# Nanobody substitutions against an ABC transporter substrate-binding protein

## Target and site

The target was an ABC transporter substrate-binding protein from Gammaproteobacteria, and the chain used may be only one domain of it. Proteins of this family capture a ligand and hand it to a membrane transporter.

Target sequence: DAGQRLSTRFREGMRRLAERYRRDKPLKVFYQVWDRPLYTIGGRQVISDALRVCGAENLFGDLPQPAPQVSVEAVLARDPAVIVAGSHAQLELWRQWPALAATRRGQLYRIEDKNLERPSFAMLAATEKLCRSLAGAR

The site combined helices and loops. One helix offered Glu73, Ala74, Leu76 and Ala77, with Leu63 and the loop residues Gln69, Val70 and Ser71 nearby. On another side lay Asp79 and the loop from Trp97 to Leu100, with Arg104 close by. Much of this surface was hydrophobic, but it was dotted with charges.

The binder was a nanobody, numbered sequentially along the chain shown, not by an antibody scheme.

Starting design: EVQLQESGGGLVQAGGSLRLSCAASGSISRYLLLGWYRQAPGKQREVVAVILANGKELYVDSVKGRFTISRDNAKNTVYLQMNSLKPEDTAVYYCNVLSAANLASPEWGKGTLVTVSS

Folding the sequences together gives this model.
Amino acid sequence: DAGQRLSTRFREGMRRLAERYRRDKPLKVFYQVWDRPLYTIGGRQVISDALRVCGAENLFGDLPQPAPQVSVEAVLARDPAVIVAGSHAQLELWRQWPALAATRRGQLYRIEDKNLERPSFAMLAATEKLCRSLAGAR
Amino acid sequence: EVQLQESGGGLVQAGGSLRLSCAASGSISRYLLLGWYRQAPGKQREVVAVILANGKELYVDSVKGRFTISRDNAKNTVYLQMNSLKPEDTAVYYCNVLSAANLASPEWGKGTLVTVSS
């Protein structure tokens, strides 16, 4: 069955990425969807699964909403190691906070890939690209 | 839910000092972040200093070395010690708190005016 073969290849591909990018301590990642107001992804969003495969964890993975609104203060309080946004413009607000771990370490990454937002075969390639982008962060 | 009241503002000459207090109607020990912000006439409100639950203090560069944020959990009070004041520090100063119950929106005080004359 072609559908079963594709599903098996997807699951195996994700498992191999998880093994390859495994970390003792997950990277805390703030995934920024929008900046005004500030939106992120909740724990049930498929991007949270992709982050976990890459040895990272969603900073707001405890929130049940798909796209919860958070404040700048909430991000500061949780002190992410990495911030990801779709544009360099959206990342500029964090440069004002030099003591934030992500800013101090230069771990503000532009990542725009619509294939992370839907559970599809293309998500495997998008997840691998995400993992490569995060690989050098600590 | 919590009520915050700032005090300690006033008129001071450049080079002087003021200590602002922010009295909370309830316990401040549970908040994720306690902060001081300011808003000068015609400008947007901006951060001055925050103190995180783990004790980490963050300051905007323009006040580093001059201002110190602190807290007294027993008195449910947050402080801002302001030394070496400059005319550009003139603003209404607000405290805020962030609870885990509402990550989208901190709770704000009413503000206290600080005027620094040259």
């Amino acid at each position: 069955d072609a559908g079963q073969r594709l599903s098996t290849r997807f699951r195996e591909g994700m498992r191999r990425l998880a093994e390859r990018y495994r970390r003792d301590k997950p990277l805390k990642v703030f995934y920024q969807v929008w900046d005004r107001p500030l939106y992120t992804i909740g724990g049930r969003q498929v991007i949270s699964d992709a982050l976990r495969v890459c040895g990272a964890e969603n900073l707001f993975g405890d929130l049940p909403q798909p796209a919860p609104q958070v404040s700048v203060e909430a991000v500061l309080a949780r002190d992410p190691a990495v911030i990801v946004a779709g544009s360099h413009a959206q990342l500029e607000l964090w440069r004002q906070w030099p003591a934030l771990a992500a800013t101090r370490r230069g771990q503000l990454y532009r990542i725009e890939d619509k294939n992370l937002e839907r559970p599809s075969f293309a998500m495997l390639a998008a997840t691998e690209k995400l993992c490569r982008s995060l690989a050098g962060a600590r | 839910e919590v009520q915050l009241q700032e005090s300690g503002g006033g008129l001071v000459q450049a080079g002087g000092s003021l200590r602002l207090s922010c009295a909370a109607s309830g316990s401040i020990s549970r908040y994720l972040l306690l902060g001081w912000y300011r808003q000068a006439p015609g400008k947007q409100r901006e951060v001055v200093a925050v103190i995180l639950a783990n004790g980490k203090e963050l300051y905007v560069d323009s006040v580093k070395g001059r201002f110190t944020i602190s807290r007294d959990n027993a008195k449910n009070t947050v402080y801002l010690q302001m030394n070496s004041l400059k005319p550009e520090d003139t603003a209404v100063y607000y405290c805020n708190v962030l609870s885990a119950a509402n990550l989208a929106s901190p709770e704000w005080g009413k503000g206290t005016l600080v005027t620094v004359s040259s």

In the starting model, binder Leu33 (CDR1), Leu98 and Pro106 (both CDR3) met target Glu73. Leu52 and Leu58 (CDR2) covered Ala77 and the Trp97/Ala99 surface, and Lys56 paired with Asp79. Leu103 (CDR3) reached Phe60, Leu63 and Ala74, while its backbone hydrogen-bonded with Ser71.

All structures here are computed models, and changes in binding were judged by a prediction model's interface score, not by experiment.

## 1. L103I

The first candidate changed CDR3 residue Leu103 of the starting design, which served as the template. It was predicted to bind worse, so the template stayed as it was. Leu103 had touched target Phe60, Leu63 and Ala74. Ile103 kept Phe60, Ala74 and the backbone hydrogen bonds with Ser71, but lost Leu63. The two side chains are equally greasy, so the difference probably lay in shape.

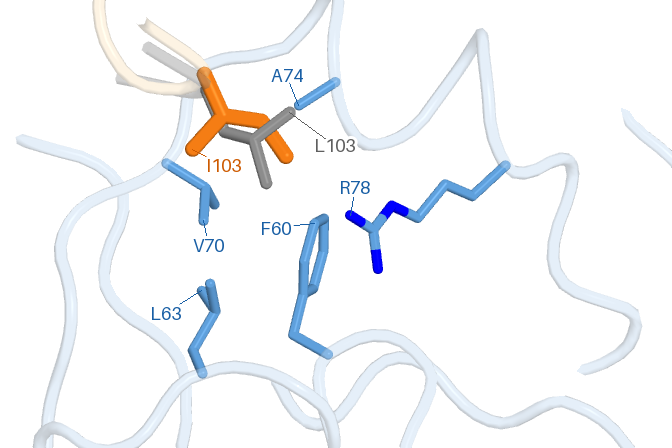
Close-up of L103I, with the old side chain in gray, the new one in orange and target residues Phe60, Leu63, Val70, Ala74 and Arg78 in blue. These views use one predicted model apiece and draw its polar contacts as dashes; the description keeps to bonds found in a majority of the models.

## 2. L98F/S105Y

This candidate placed two aromatic residues in CDR3. Predicted affinity fell sharply, and the template was kept. Leu98 had rested against target Glu73 and Ala74, while Ser105 had only grazed Ser71. The new complex was not modelled reliably enough to read its contacts. Both new side chains are much larger than the old ones, so crowding is a plausible cause, though the pair was never separated.

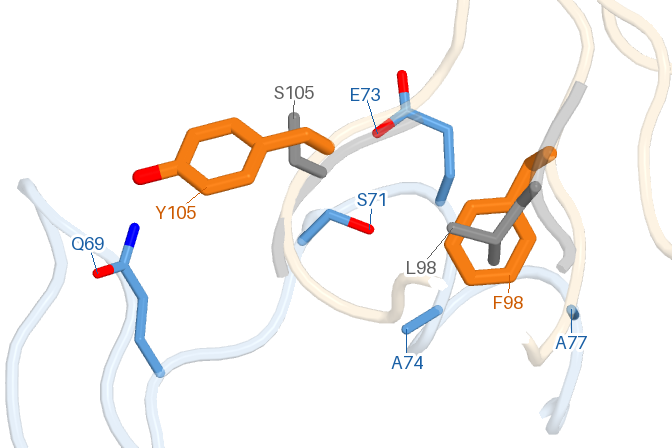
Close-up of L98F/S105Y beside target residues Gln69, Ser71, Glu73, Ala74 and Ala77.

## 3. P106Y

Here a single substitution replaced Pro106, near the end of CDR3, with tyrosine. The candidate was far inferior by the score, and the template did not change. Pro106 had sat against target Glu73. No trustworthy placement emerged for Tyr106, so its new contacts are unknown. A bulky side chain with a polar hydroxyl may have suited this spot poorly.

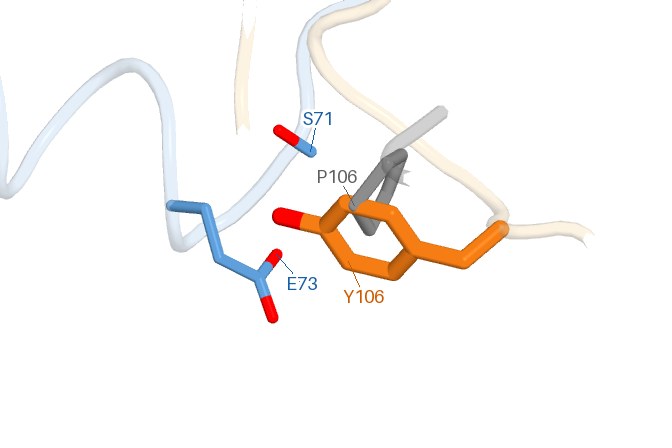
Close-up of P106Y, with the variant laid onto the earlier design's pose, near target residues Ser71 and Glu73.

## 4. L103Y

Position 103 was substituted again, this time with tyrosine. The modelled interaction became much weaker, and the template was retained. Leu103 had filled a hydrophobic patch formed by target Phe60, Leu63 and Ala74, with backbone hydrogen bonds to Ser71 alongside. The model gave no dependable view of what replaced those contacts. Tyrosine is larger and more polar than leucine, which probably counted against it here.

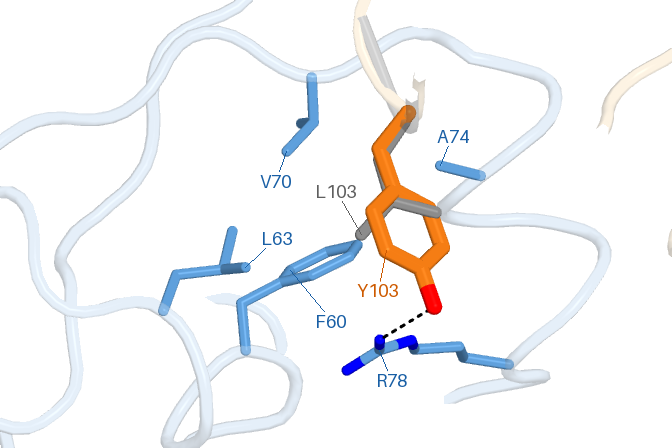
Close-up of L103Y with target residues Phe60, Leu63, Val70, Ala74 and Arg78.

## 5. L52D/L98H

This candidate replaced two leucines, one in CDR2 and one in CDR3, with polar residues. It was predicted to bind far worse, leaving the template unchanged. Leu52 had covered target Ala77, and Leu98 had lain against Glu73 and Ala74. The variant's own contacts could not be read with confidence. Putting polar groups where leucines had met alanines likely cost hydrophobic contact, but the share of each substitution is unknown.

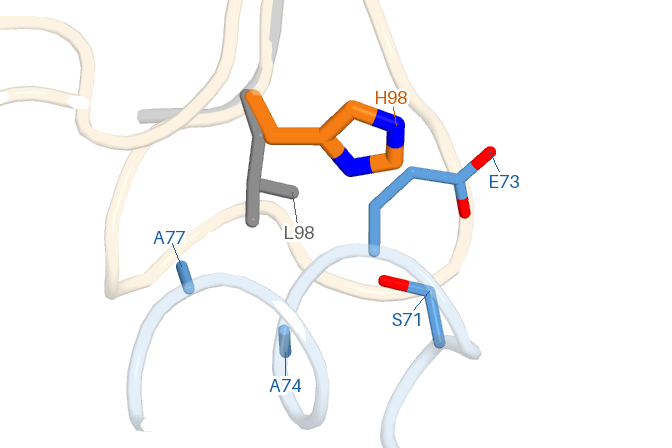
Close-up of L98H, with the variant laid onto the earlier design's pose, near target residues Ser71, Glu73, Ala74 and Ala77.

## 6. L52M/L58E

Both substitutions fell in CDR2. Together they were predicted to impair binding severely, and the template stood. Leu52 had contacted target Ala77, while Leu58 had lain on Trp97 and Ala99. The new interface was too uncertain to interpret. A charged glutamate in place of the leucine facing Trp97 is the likelier problem, since methionine remains hydrophobic, but this candidate could not separate the two.

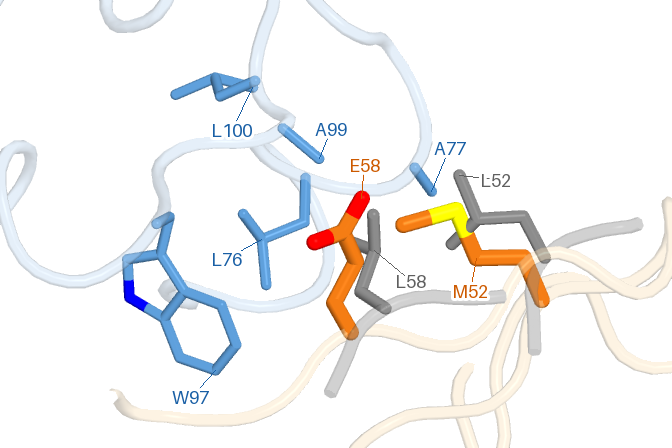
Close-up of L52M/L58E with target residues Leu76, Ala77, Trp97, Ala99 and Leu100.

## 7. L58M

Position 58 was changed alone, from leucine to methionine. The candidate was predicted to bind better and became the new template. Leu58 had touched target Trp97 and Ala99; Met58 kept both and added Leu100. Methionine is hydrophobic, longer and more flexible than leucine, which would explain the wider reach over this greasy loop. Because nothing else changed, the predicted gain belongs to this substitution.

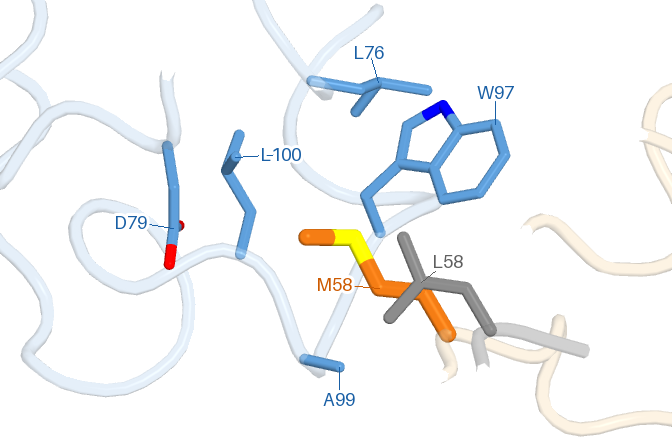
Close-up of L58M with target residues Leu76, Asp79, Trp97, Ala99 and Leu100.

## 8. L52F

With Met58 in place, CDR2 residue Leu52 was changed to phenylalanine. Predicted affinity dropped by a wide margin, so the template kept Leu52. Phe52 still met target Ala77 and even added Leu76. Elsewhere, the Lys56 side chain lost its hydrogen bond to the backbone of Ala99. The bulkier ring may have disturbed its surroundings, although one lost hydrogen bond hardly accounts for so large a fall.

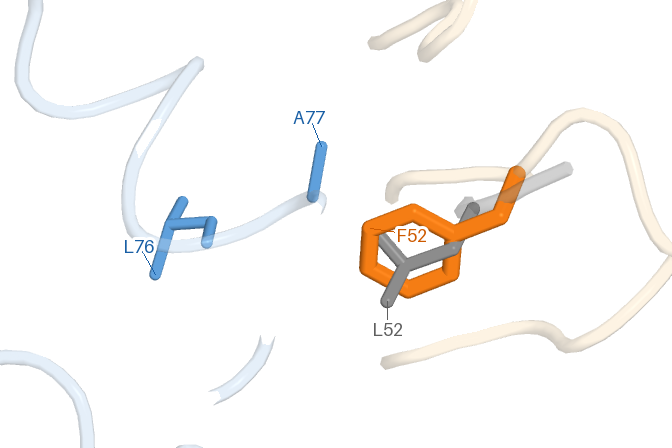
Close-up of L52F with target residues Leu76 and Ala77.

## 9. K56Y/M58W/N96V

Two substitutions in CDR2 were joined by one in CDR3. The candidate was much inferior by the score, and the template was not replaced. Lys56 had formed a salt bridge with target Asp79 and a hydrogen bond to the backbone of Ala99, despite the like charge of Arg104 nearby. Met58 had covered Trp97, Ala99 and Leu100, and Asn96 had hydrogen-bonded to Glu73. The variant's contacts were not resolved reliably. Neither tyrosine nor valine can replace lysine's positive charge or asparagine's amide, a probable loss, but the three effects remain entangled.

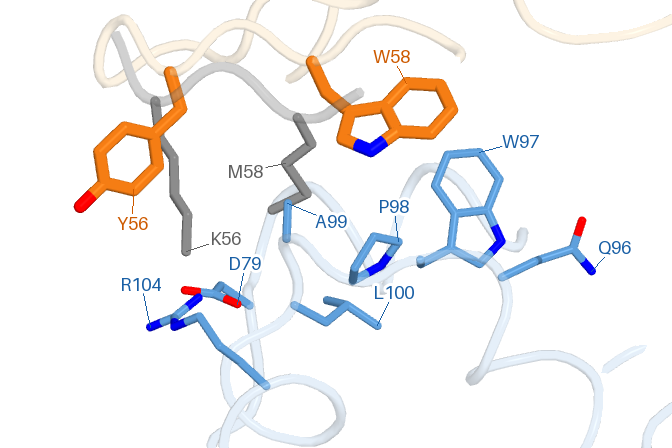
Close-up of K56Y/M58W with target residues Asp79, Gln96, Trp97, Pro98, Ala99, Leu100 and Arg104.

## 10. Y59I/P106F

This candidate changed Tyr59, at the edge of CDR2, and Pro106 in CDR3. It was predicted to improve binding, and both substitutions joined Met58 in the template. Ile59 made only marginal contact with target Gln96, Trp97 and Pro98, and Phe106 stayed against Glu73 as proline had. Around them, Met58 gained Leu76 and Val60 gained Gln96 and Trp97. In exchange, Val50 left Trp97, Leu98 left Glu73, and Asn96 lost its hydrogen bond to Glu73. Greater hydrophobic coverage may have outweighed those losses. Which substitution helped was not tested.

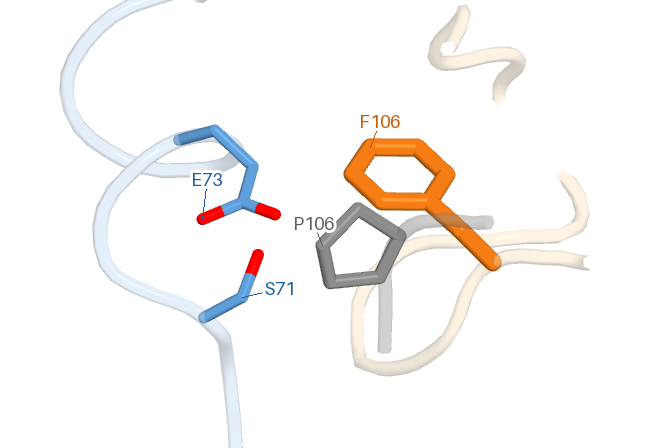
Close-up of P106F with target residues Ser71 and Glu73.

## 11. L32K/L52I/L103I

One substitution fell in each CDR. The modelled interaction grew stronger, and all three were carried into the template. Lys32, like Leu32, only skimmed target Ala77. Ile52 kept Ala77 and added Asp79. Ile103 held on to Leu63 and the backbone hydrogen bonds with Ser71, but gave up Ala74. Isoleucine preserved the hydrophobic character at 52 and 103, which probably let those contacts largely persist. L103I had scored worse alone on the starting design, so its own contribution here is unclear.

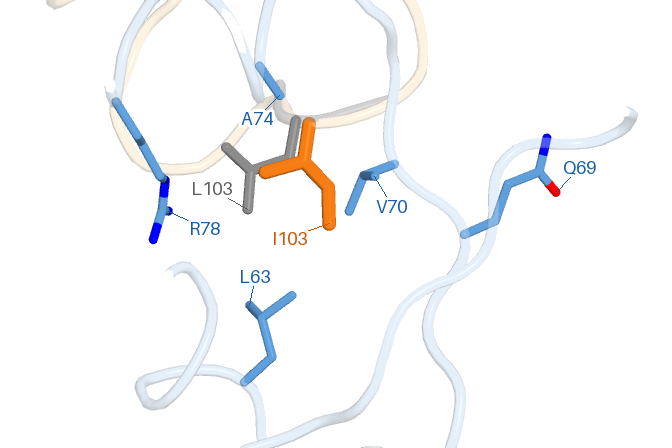
Close-up of L103I with target residues Leu63, Gln69, Val70, Ala74 and Arg78.

## 12. I103V/A104D/F106L

Three CDR3 positions changed together. The score was essentially level with the template, which was therefore kept. Val103 moved to target Val70, losing Leu63 and the backbone hydrogen bonds with Ser71. Ala104 had brushed Gln69 and Ser71, but Asp104 held no lasting contact. Leu106 likewise lost Phe106's hold on Glu73. These losses would suggest a decline, so the contacts do not explain the tie.

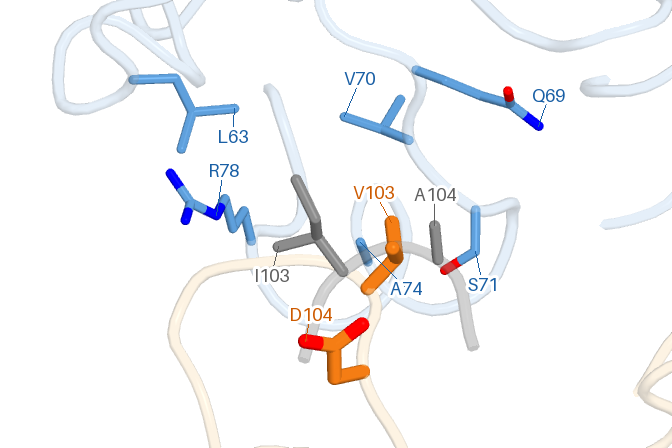
Close-up of I103V/A104D with target residues Leu63, Gln69, Val70, Ser71, Ala74 and Arg78.

## 13. K32D/L33V/K56S

Two CDR1 substitutions were combined with one in CDR2. Binding was predicted to be far worse, and the template remained in place. Asp32 settled on target Ala77, and Val33 kept Glu73 and Ala77 while adding Leu76. Ser56, however, had only a faint contact with Ala99, where Lys56 had also bridged to Asp79. Ile52 lost Ala77 and Asp79, and Val50 lost Leu76. New contacts from Leu98 to Glu73, Ile103 to Phe60 and the Ala100 backbone to Arg78 did not compensate. Losing the lysine's charge is a likely contributor, though not an isolated one.

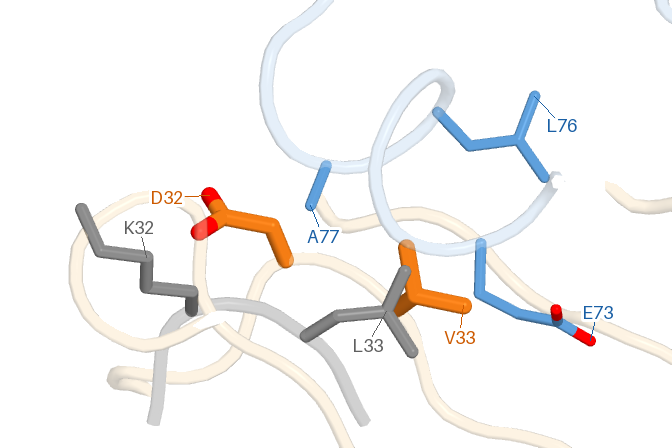
Close-up of K32D/L33V with target residues Glu73, Leu76 and Ala77.

## 14. A104L

Ala104, in CDR3, was replaced alone by leucine. Predicted affinity was practically unchanged, so the template kept alanine. Ala104 had made slight contact with target Gln69 and Ser71, whereas Leu104 lay against Glu73. Asn102 gained Val70 and a side-chain hydrogen bond to the backbone of Gln69. Ile103, in turn, lost Leu63 and its backbone hydrogen bonds with Ser71. Gains and losses may simply have balanced.

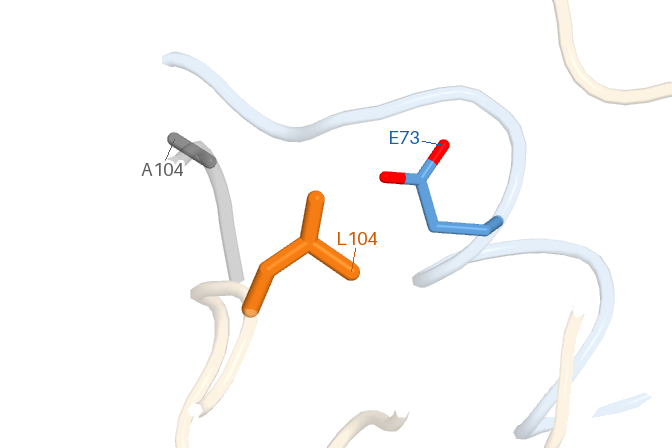
Close-up of A104L, with the old binder laid onto the new pose, near target residue Glu73.

## 15. L33R/I103D/F106G

This candidate altered one CDR1 position and two in CDR3. It was far inferior by the score, and the template stood. Arg33 had only weak contact with target Glu73 and Ala77, despite its charge being opposite to that of Glu73. Asp103 and Gly106 held no steady contacts, Leu98 lost Ala74, and the whole pose shifted. Removing three hydrophobic side chains at once probably loosened the interface, but no single one can be blamed.

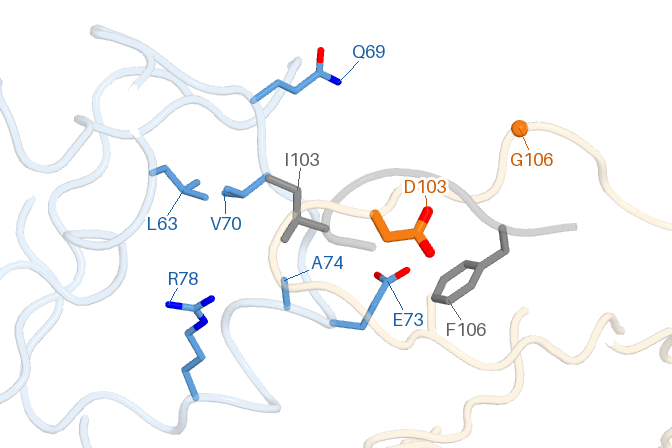
Close-up of I103D/F106G with target residues Leu63, Gln69, Val70, Glu73, Ala74 and Arg78.

## The leading design

The overall best was the template reached with L32K/L52I/L103I. It carried those three substitutions plus L58M and Y59I/P106F, and was predicted to bind far better than the starting design.

Final design: EVQLQESGGGLVQAGGSLRLSCAASGSISRYKLLGWYRQAPGKQREVVAVIIANGKEMIVDSVKGRFTISRDNAKNTVYLQMNSLKPEDTAVYYCNVLSAANIASFEWGKGTLVTVSS

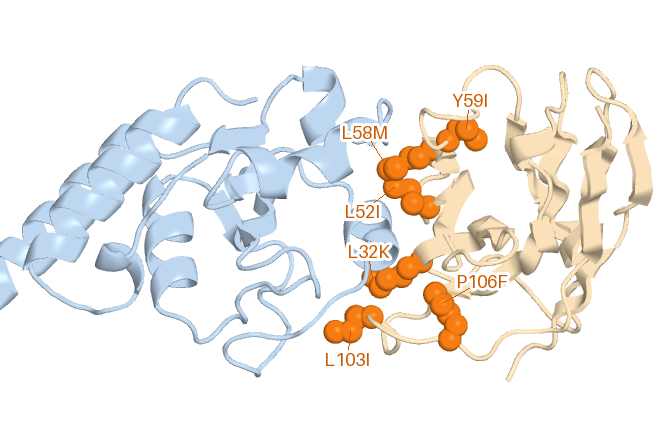
The whole final complex, with the target in pale blue, the binder in pale orange and the side chains that differ from the start as orange spheres.

## What this target wants from a binder

The predictions favored a mostly hydrophobic binder surface with one well-placed positive charge. Position 58 gave the clearest lesson: methionine alone improved the score by spreading over the Trp97–Leu100 loop. Glutamate and tryptophan there appeared only in losing combinations.

Position 52, facing Ala77, favored a compact aliphatic side chain. Isoleucine belonged to a winning set, while phenylalanine alone was strongly unfavorable. Position 103, near Leu63, also favored an aliphatic residue over tyrosine, though the choice between leucine and isoleucine seemed to depend on the template. At 106, against Glu73, phenylalanine came with a gain and tyrosine alone with a large loss, albeit on different templates.

Lys56 is worth keeping for its pairing with Asp79, as both sets that removed it fell far behind. Leu33 and Leu98 also look worth keeping, since every set that changed them lost badly, but none tested them alone. Position 104 seemed tolerant: leucine alone made little difference.

The main things to avoid are polar or charged replacements in the hydrophobic contacts and oversized rings at 52 and 103. Where substitutions were only tried together, these remain leads for single-substitution tests, not settled rules.